# Covering a Greasy Helical Patch: An Antibody Fv Against an X8 Domain

Let's begin with the surface the antibody covers. The target is an X8 domain-containing protein from the IRL clade, and the patch is mostly helical: isoleucines and phenylalanines in the middle, polar and charged residues around the edge. The binder is an Fv, a heavy and a light variable domain. Every structure here is computed, and every verdict on binding is a model's output, not a laboratory result.

Target: MTKYSISSIFILISMLNAGGENFNFANGMITMENPDSWCIAKPSASLEELNYNLIHACITHSCSMIEKDGDCYEPDTLYSHASRAMNRFYADHGKDEFFCNTFFRNSGLIVLSDPSYGSCKYD

Starting design: VH: DVQLQESGPSLVKPSQTLSLTCSVTGDSISSGNWSWIRKFPGNRLEYMGYVTFTGSTNYNPSLKSRISITRDTSKNQYYLDLNSVTTEDTATYYCANYETMYWGQGTLVTVSA VL: DIVLTQSPATLSVTPGNSVSLSCRASQSVDRILHWYQQKSHESPRLLIKYASMRVSGIPSRFRGRGRGTRFRLSINSVETEDFGMYFCQQTDPHSRTFGGGTKLEIK

Backbone model:
Amino acid sequence: MTKYSISSIFILISMLNAGGENFNFANGMITMENPDSWCIAKPSASLEELNYNLIHACITHSCSMIEKDGDCYEPDTLYSHASRAMNRFYADHGKDEFFCNTFFRNSGLIVLSDPSYGSCKYD
Amino acid sequence: DVQLQESGPSLVKPSQTLSLTCSVTGDSISSGNWSWIRKFPGNRLEYMGYVTFTGSTNYNPSLKSRISITRDTSKNQYYLDLNSVTTEDTATYYCANYETMYWGQGTLVTVSA
Amino acid sequence: DIVLTQSPATLSVTPGNSVSLSCRASQSVDRILHWYQQKSHESPRLLIKYASMRVSGIPSRFRGRGRGTRFRLSINSVETEDFGMYFCQQTDPHSRTFGGGTKLEIK
């Protein structure tokens, strides 16, 4: 948990400046530390949305990490499996917000804190 | 690397069922999603359908009741069955992953009497 | 269904010159449009996904742009290995269709 404290410190600024065009990174505050971000399902996502998201996130890659012996199988919930799959898809597409929001029909949520837990590592 | 290879008959008679196999190596089909595409004479591509990691399917509406895509995860293979073929089903058939990043080499299937 | 119209049908070019290929969708597909190259006796090769994302290993002379209904694939300084067929594809969740293709041939 605490081993990513430096990541947490830097997350805020990059998200705020993503829409400001990554044009002027000469300043030491913004260009030094772009915060990491992750994609998860919105807490309000329906079962239908979660199933949609799981299928479409796993369509481009193997989702072995959420299968029975995978590192992200536990907890065995649709929400957890969909979120992990959505995040891999997001990360594989450059962490562009389109691939968390619009692509998943606005059922995705970009978070600035690493949602990893136990053996389940988010990208 | 992921590799796909089509196999099956190159000649099928009208009204019969066209059956093809895609053998996948380098990845497990149980965790992925897999497609069939065909290319007609004259360079027209048609996406036929796919099967998901849960076993659900999605088919091109133009093929509706004629198409079936199934899989056998123990053999790491998935299959195309196209019923009641006509000469208009003559095409090169490709298997590919869902994102169509990895394609098989294609197999020409001719439908003629 | 969403119809993709590619133009021109054939484009003749001298190596070294630049070209632009057009794909028009009958309704908006946002950025969910992909470009493929297919050479004779080969399988299609994915070049660009989601309108502008070049696939790993694809030369930087291939560039995609567009959103909504109008898309273009640009090839700067065409090389002899670039000749062949080019297809656009949309992958809207309800249908997946290809354009009719553009043949890029040597002038």

Residues are numbered sequentially along each chain.

In the starting model, the heavy chain covers one half of the patch. Phe53 lies against target Leu54, Ile55 and Cys58, Thr52 touches Ile55, Tyr98 meets Ile59, and Ser31 sits at the polar edge near Ser62 and Glu67. The light chain takes the other half. Tyr50 and Met53 rest on target His93 and Phe99, while Arg31 pairs with Asp96 and covers Phe98.

## Heavy S31N

The first mutation is S31N, in CDR-H1 of the heavy chain. It is predicted to be harmless, about level with the starting design, which remains the working design.

Ser31 touches target Ser62, hydrogen-bonds to Glu67 and makes a backbone-to-backbone hydrogen bond with Cys63. Asn31 keeps the Ser62 contact and moves the backbone bond there, but the Glu67 bond goes. Both side chains are small and polar, which probably explains why this polar edge accepts either.

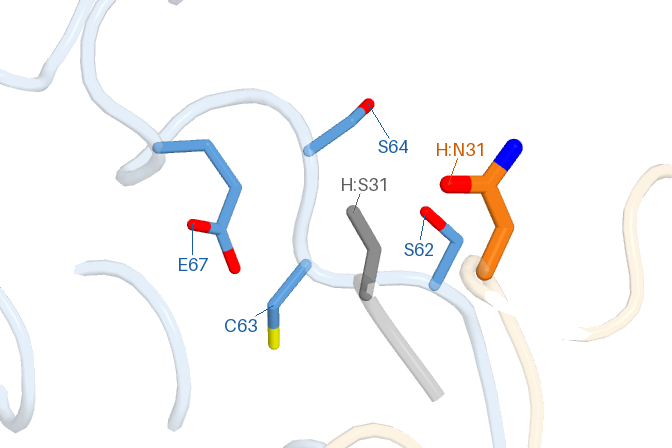
Heavy S31N in close-up, with the old side chain gray, the new one orange, and target residues Ser62, Cys63, Ser64 and Glu67 blue. Here and below, any dashes link polar atoms that lie close in one sampled model; the text counts only contacts that most of the models share.

## Heavy N33G

Next, still in CDR-H1, comes N33G. This variant outperforms the starting design in silico, so Gly33 is carried forward.

Asn33 hydrogen-bonds through its side chain to the backbone of target Cys58. Glycine gives that up and only grazes Ile59. The modelled pose shifts, and heavy Tyr50, Thr52 and Phe53 all now pack against Ile59. Losses include the Ser31 bond to Glu67 and a light Lys49 bond to His93. A likely reading is that removing a polar side chain leaves room for its neighbours to close over a hydrophobic residue.

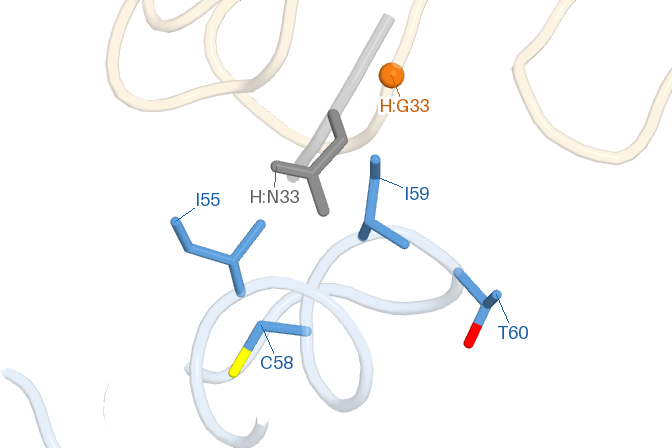
Heavy N33G in close-up, with target residues Ile55, Cys58, Ile59 and Thr60.

## Heavy S31F/S56P

Two heavy-chain mutations arrive together: S31F in CDR-H1 and S56P in CDR-H2. The pair underperforms the working design in silico, and neither is kept.

Phe31 actually makes fuller contact with target Ser62 than Ser31 does, while Pro56 loses the slight touch Ser56 has on Ile55. The contacts alone don't account for the predicted loss. One possibility is that a large hydrophobic ring gains little from a small polar partner, but the pair can't tell us which mutation does the damage.

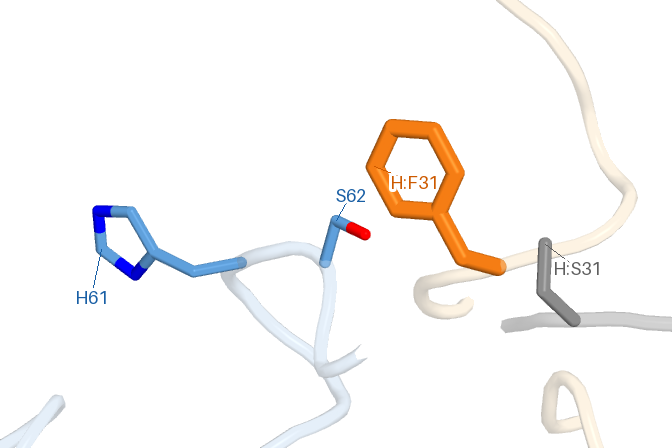
Heavy S31F in close-up, with target residues His61 and Ser62.

## Light H94N

Over to the light chain, and H94N in CDR-L3. The model sees neither gain nor loss, and the working design keeps His94.

In this working design, His94 hydrogen-bonds to target Arg105, at the rim of the patch. Asn94 merely brushes that arginine, and the pose shifts. Losing the bond with no predicted penalty suggests that it contributes little here.

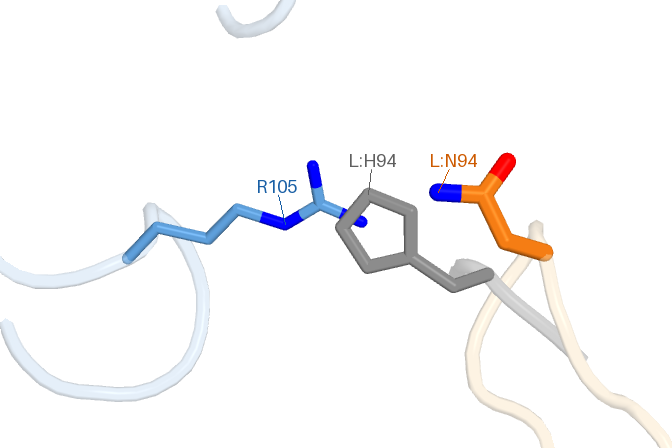
Light H94N in close-up beside target Arg105, with the old binder laid onto the new pose.

## Heavy G33K/Y50M

Back on the heavy chain, G33K in CDR-H1 is combined with Y50M in CDR-H2. The predicted loss is large, and the working design stands.

Before the change, Gly33 lies lightly by target Ile59, while Tyr50 packs on Ile59 and hydrogen-bonds to His56. For the variant, the model can't settle on a reliable binding arrangement, so there are no new contacts to interpret. A long, charged lysine is a plausible misfit beside isoleucine, but Tyr50 has gone too, and this variant can't divide the blame.

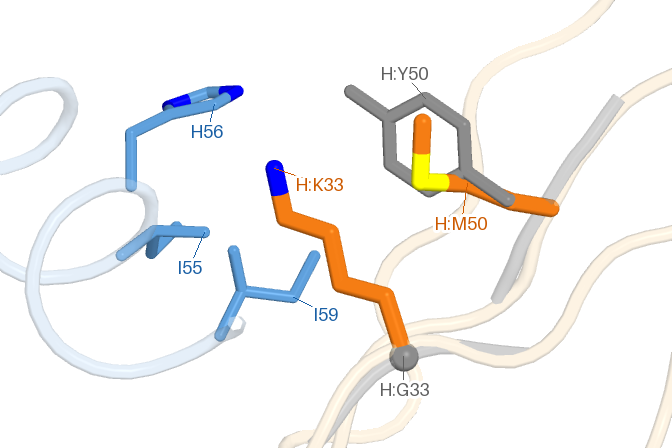
Heavy G33K and Y50M laid onto the earlier design's pose, with target residues Ile55, His56 and Ile59.

## Heavy T52H

The next mutation is T52H, in CDR-H2 of the heavy chain. It is predicted to be helpful, and His52 joins Gly33 in the working design.

Thr52 packs on target Ile55 and Ile59, and His52 packs on the same two. What changes is the side chain doing the packing: histidine's larger, flat ring can probably cover more of the isoleucines than threonine can. Across the interface, light Tyr50 and Met53 also regain contact with His93.

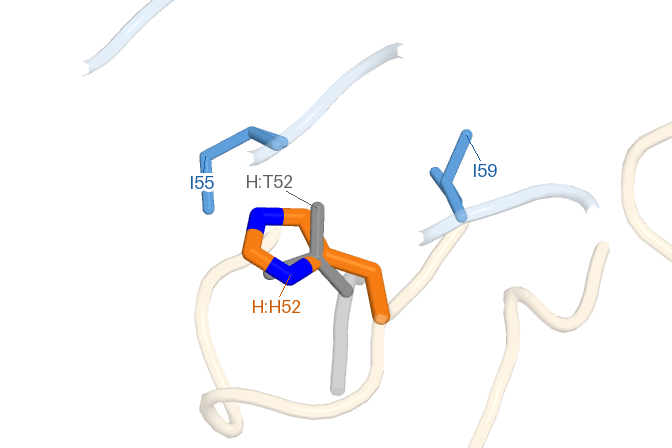
Heavy T52H in close-up, with target residues Ile55 and Ile59.

## Light R31K

Now a conservative swap in CDR-L1 of the light chain: R31K. The variant ranks level with the working design in silico, and Arg31 stays.

Arg31 forms a salt bridge with target Asp96 and packs along Phe98. Lys31 does both as well. The light His94 bond to Arg105 disappears, again without a predicted cost. The simplest inference is that Asp96 wants a positive charge opposite it, and either residue supplies one.

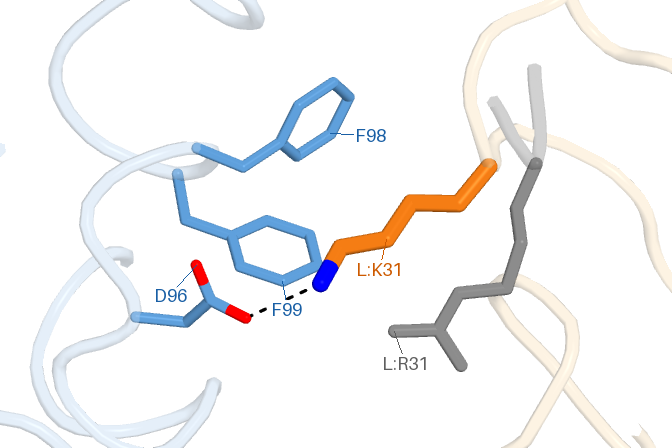
Light R31K in close-up, with target residues Asp96, Phe98 and Phe99.

## Heavy Y50T

This time heavy position 50, in CDR-H2, changes alone, with Y50T. It is predicted to be harmful, and Tyr50 remains.

Tyr50 packs on target Ile59; Thr50 has no lasting contact with the target. Two other contacts go as well: the backbone hydrogen bond between heavy Gly33 and Ile59, and light Tyr50's contact with His93. Threonine is probably too small to replace the tyrosine ring against Ile59.

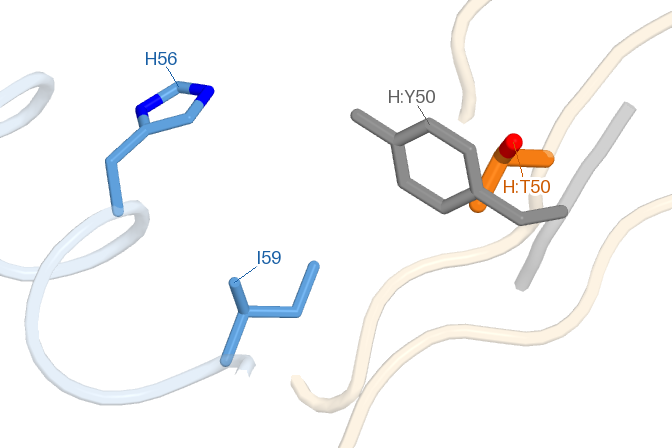
Heavy Y50T in close-up, with target residues His56 and Ile59.

## Heavy S56D/Light I32F

Here one mutation falls on each chain: S56D in CDR-H2 of the heavy, I32F in CDR-L1 of the light. Together they outperform the working design in silico, and both are carried forward.

Neither Ser56 nor Asp56 has a stable contact with the target. Light Ile32 packs on Phe98, whereas Phe32 reaches Phe98, Thr102 and Phe103. Light Asp30 loses its contact with Phe98, and His94 its bond to Arg105. The broader aromatic contact is a reasonable candidate for the predicted gain, but with two mutations made at once, Asp56 can't be ruled out as a contributor.

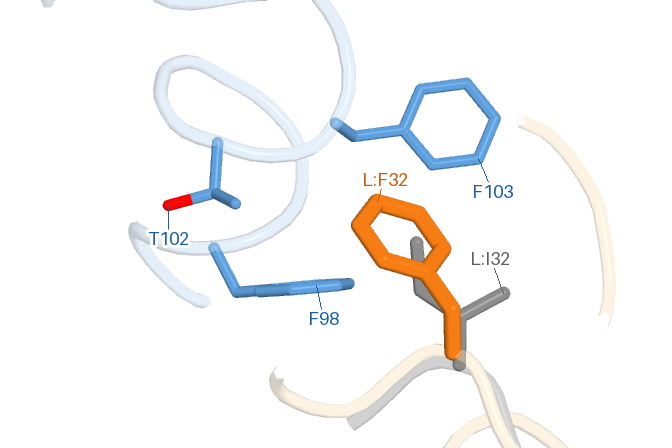
Light I32F in close-up, with target residues Phe98, Thr102 and Phe103.

## Light H94D

Light position 94 in CDR-L3 returns, now as H94D. It is predicted to be harmless, no more and no less, so His94 stays.

His94 has no steady contact in the current working design. Asp94 forms a salt bridge with target Arg105, an obvious pairing of opposite charges, while light Phe32 loses its contact with Thr102. The new salt bridge earns no predicted advantage, perhaps because it sits at the polar rim.

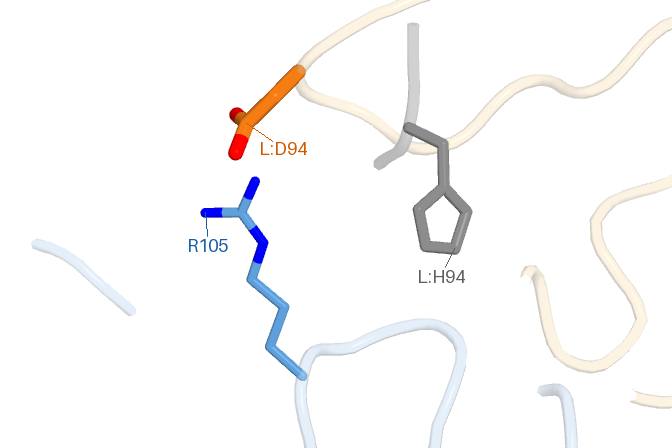
Light H94D in close-up beside target Arg105, with the old binder laid onto the new pose.

## Light F32L/S95T

Two light-chain mutations follow: F32L in CDR-L1 and S95T in CDR-L3. In silico the variant holds level, and the working design is unchanged.

Leu32 still packs on target Phe98 and Phe103 but gives up Thr102. Position 95 makes no steady contact either way. Elsewhere, light Asp30 regains Phe98, Asp92 forms a salt bridge with Arg105, and Pro93 touches His56. Leucine is still hydrophobic, which may be enough here, though the accompanying changes blur the comparison.

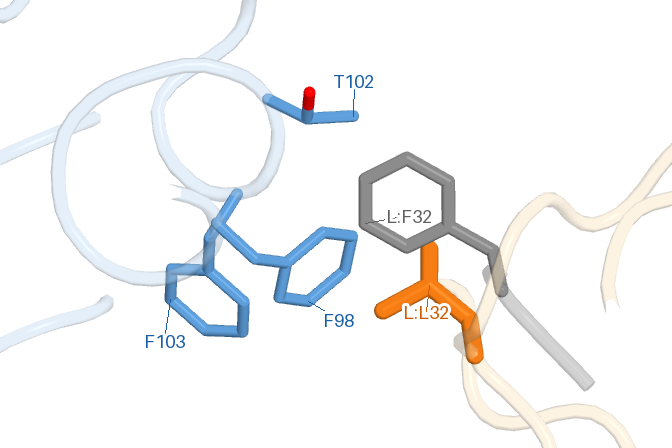
Light F32L in close-up, with target residues Phe98, Thr102 and Phe103.

## Heavy T54L/T100L

The heavy chain now takes two leucines, T54L in CDR-H2 and T100L in CDR-H3. There is no predicted gain or loss to speak of, and both threonines stay.

Thr54 only skims target Ile55, while Leu54 packs on it, one hydrophobic side chain against another. Position 100 has no steady contact before or after. Light Phe32 loses Thr102. The added contact at Ile55 doesn't translate into a better prediction, and the contacts don't say why.

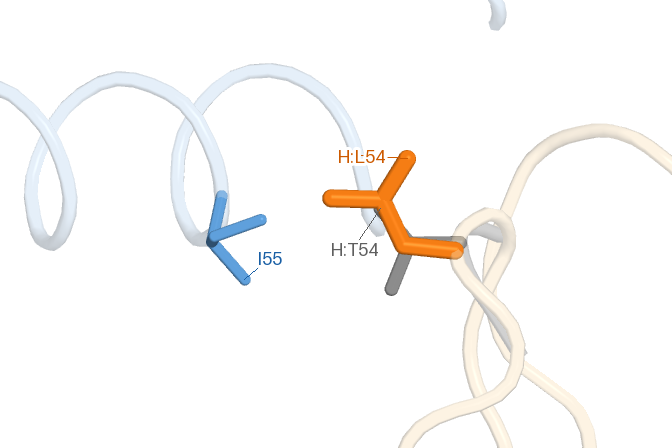
Heavy T54L in close-up, with target residue Ile55.

## Heavy G33R

Heavy position 33 in CDR-H1 gets a single mutation, G33R. The variant underperforms by a wide margin in silico, and Gly33 stays.

Gly33 shares a backbone hydrogen bond with target Ile59. With Arg33, the model finds no binding arrangement it trusts, so the contacts are unreadable. The likely problem is bulk, charge or both, forced in beside a hydrophobic residue.

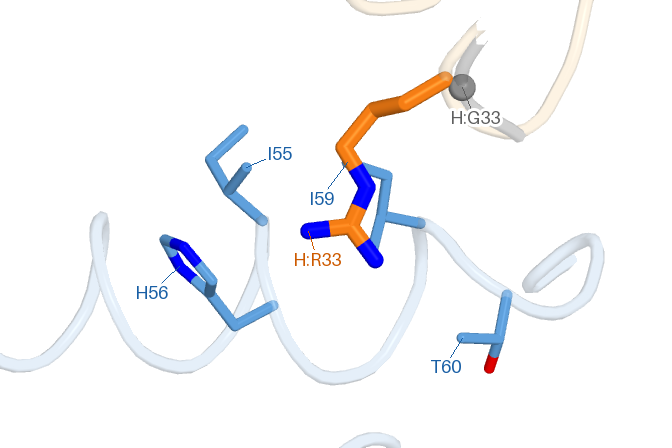
Heavy G33R laid onto the earlier design's pose, with target residues Ile55, His56, Ile59 and Thr60.

## Heavy S31N, in the Current Background

S31N comes back, now alongside the accumulated mutations. Again it is predicted to be harmless, and Ser31 is retained.

Ser31 packs on target Ser62, and so does Asn31. One small polar side chain replaces another, and the edge of the patch seems indifferent.

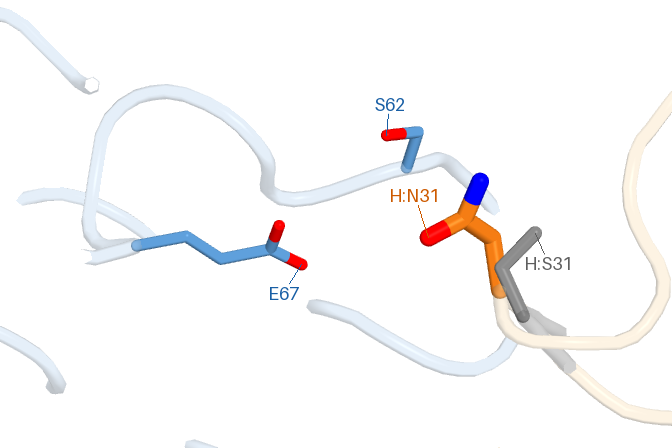
Heavy S31N in close-up in the later design, with target residues Ser62 and Glu67.

## The Design That Emerges

The overall best is the working design with heavy N33G, T52H and S56D, and light I32F. Its predicted advantage over the starting design is large.

Final design: VH: DVQLQESGPSLVKPSQTLSLTCSVTGDSISSGGWSWIRKFPGNRLEYMGYVHFTGDTNYNPSLKSRISITRDTSKNQYYLDLNSVTTEDTATYYCANYETMYWGQGTLVTVSA VL: DIVLTQSPATLSVTPGNSVSLSCRASQSVDRFLHWYQQKSHESPRLLIKYASMRVSGIPSRFRGRGRGTRFRLSINSVETEDFGMYFCQQTDPHSRTFGGGTKLEIK

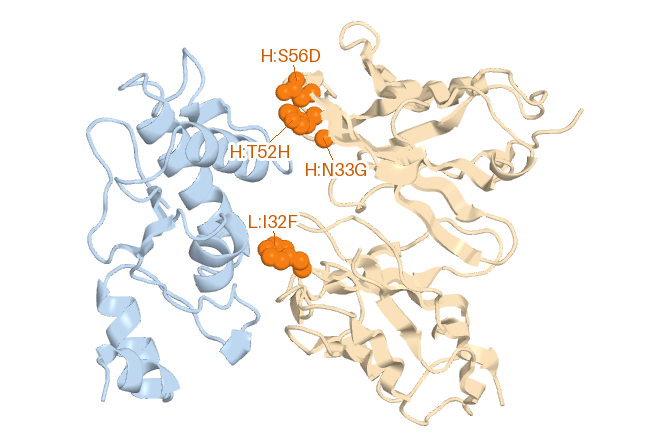
The whole final complex, target pale blue and binder pale orange, with the side chains that differ from the start as orange spheres.

## What This Target Wants from a Binder

On the heavy side, the interface centres on target Ile59 and Ile55. The predictions favor glycine at heavy 33: it beats asparagine, and arginine there is severely harmful. Lysine fails just as badly, though alongside Y50M. At heavy 50, keep the tyrosine, since threonine loses ground. At heavy 52, histidine is preferred to threonine.

On the light side, the target offers Phe98, Phe99 and Phe103, with Asp96 beside them. Light 31 needs a positive charge, and arginine and lysine serve equally. Light 32 suits a sizeable hydrophobic side chain. Phenylalanine arrives with a predicted gain, but together with heavy S56D, and leucine, tested with S95T, does about as well.

The rim is more forgiving. Heavy 31 accepts serine or asparagine; phenylalanine appears only in a losing pair. Light 94 takes histidine, asparagine or aspartate without a predicted difference, so a new salt bridge to Arg105 is no sure route to improvement.

Heavy Phe53, Tyr98 and Glu99, and light Tyr50 and Met53, also touch the target in the final model, but none has been varied, so their importance remains an open question. The overall advice the predictions favor is to cover the isoleucines and phenylalanines well, match Asp96 with a positive charge, and keep long charged side chains away from Ile59.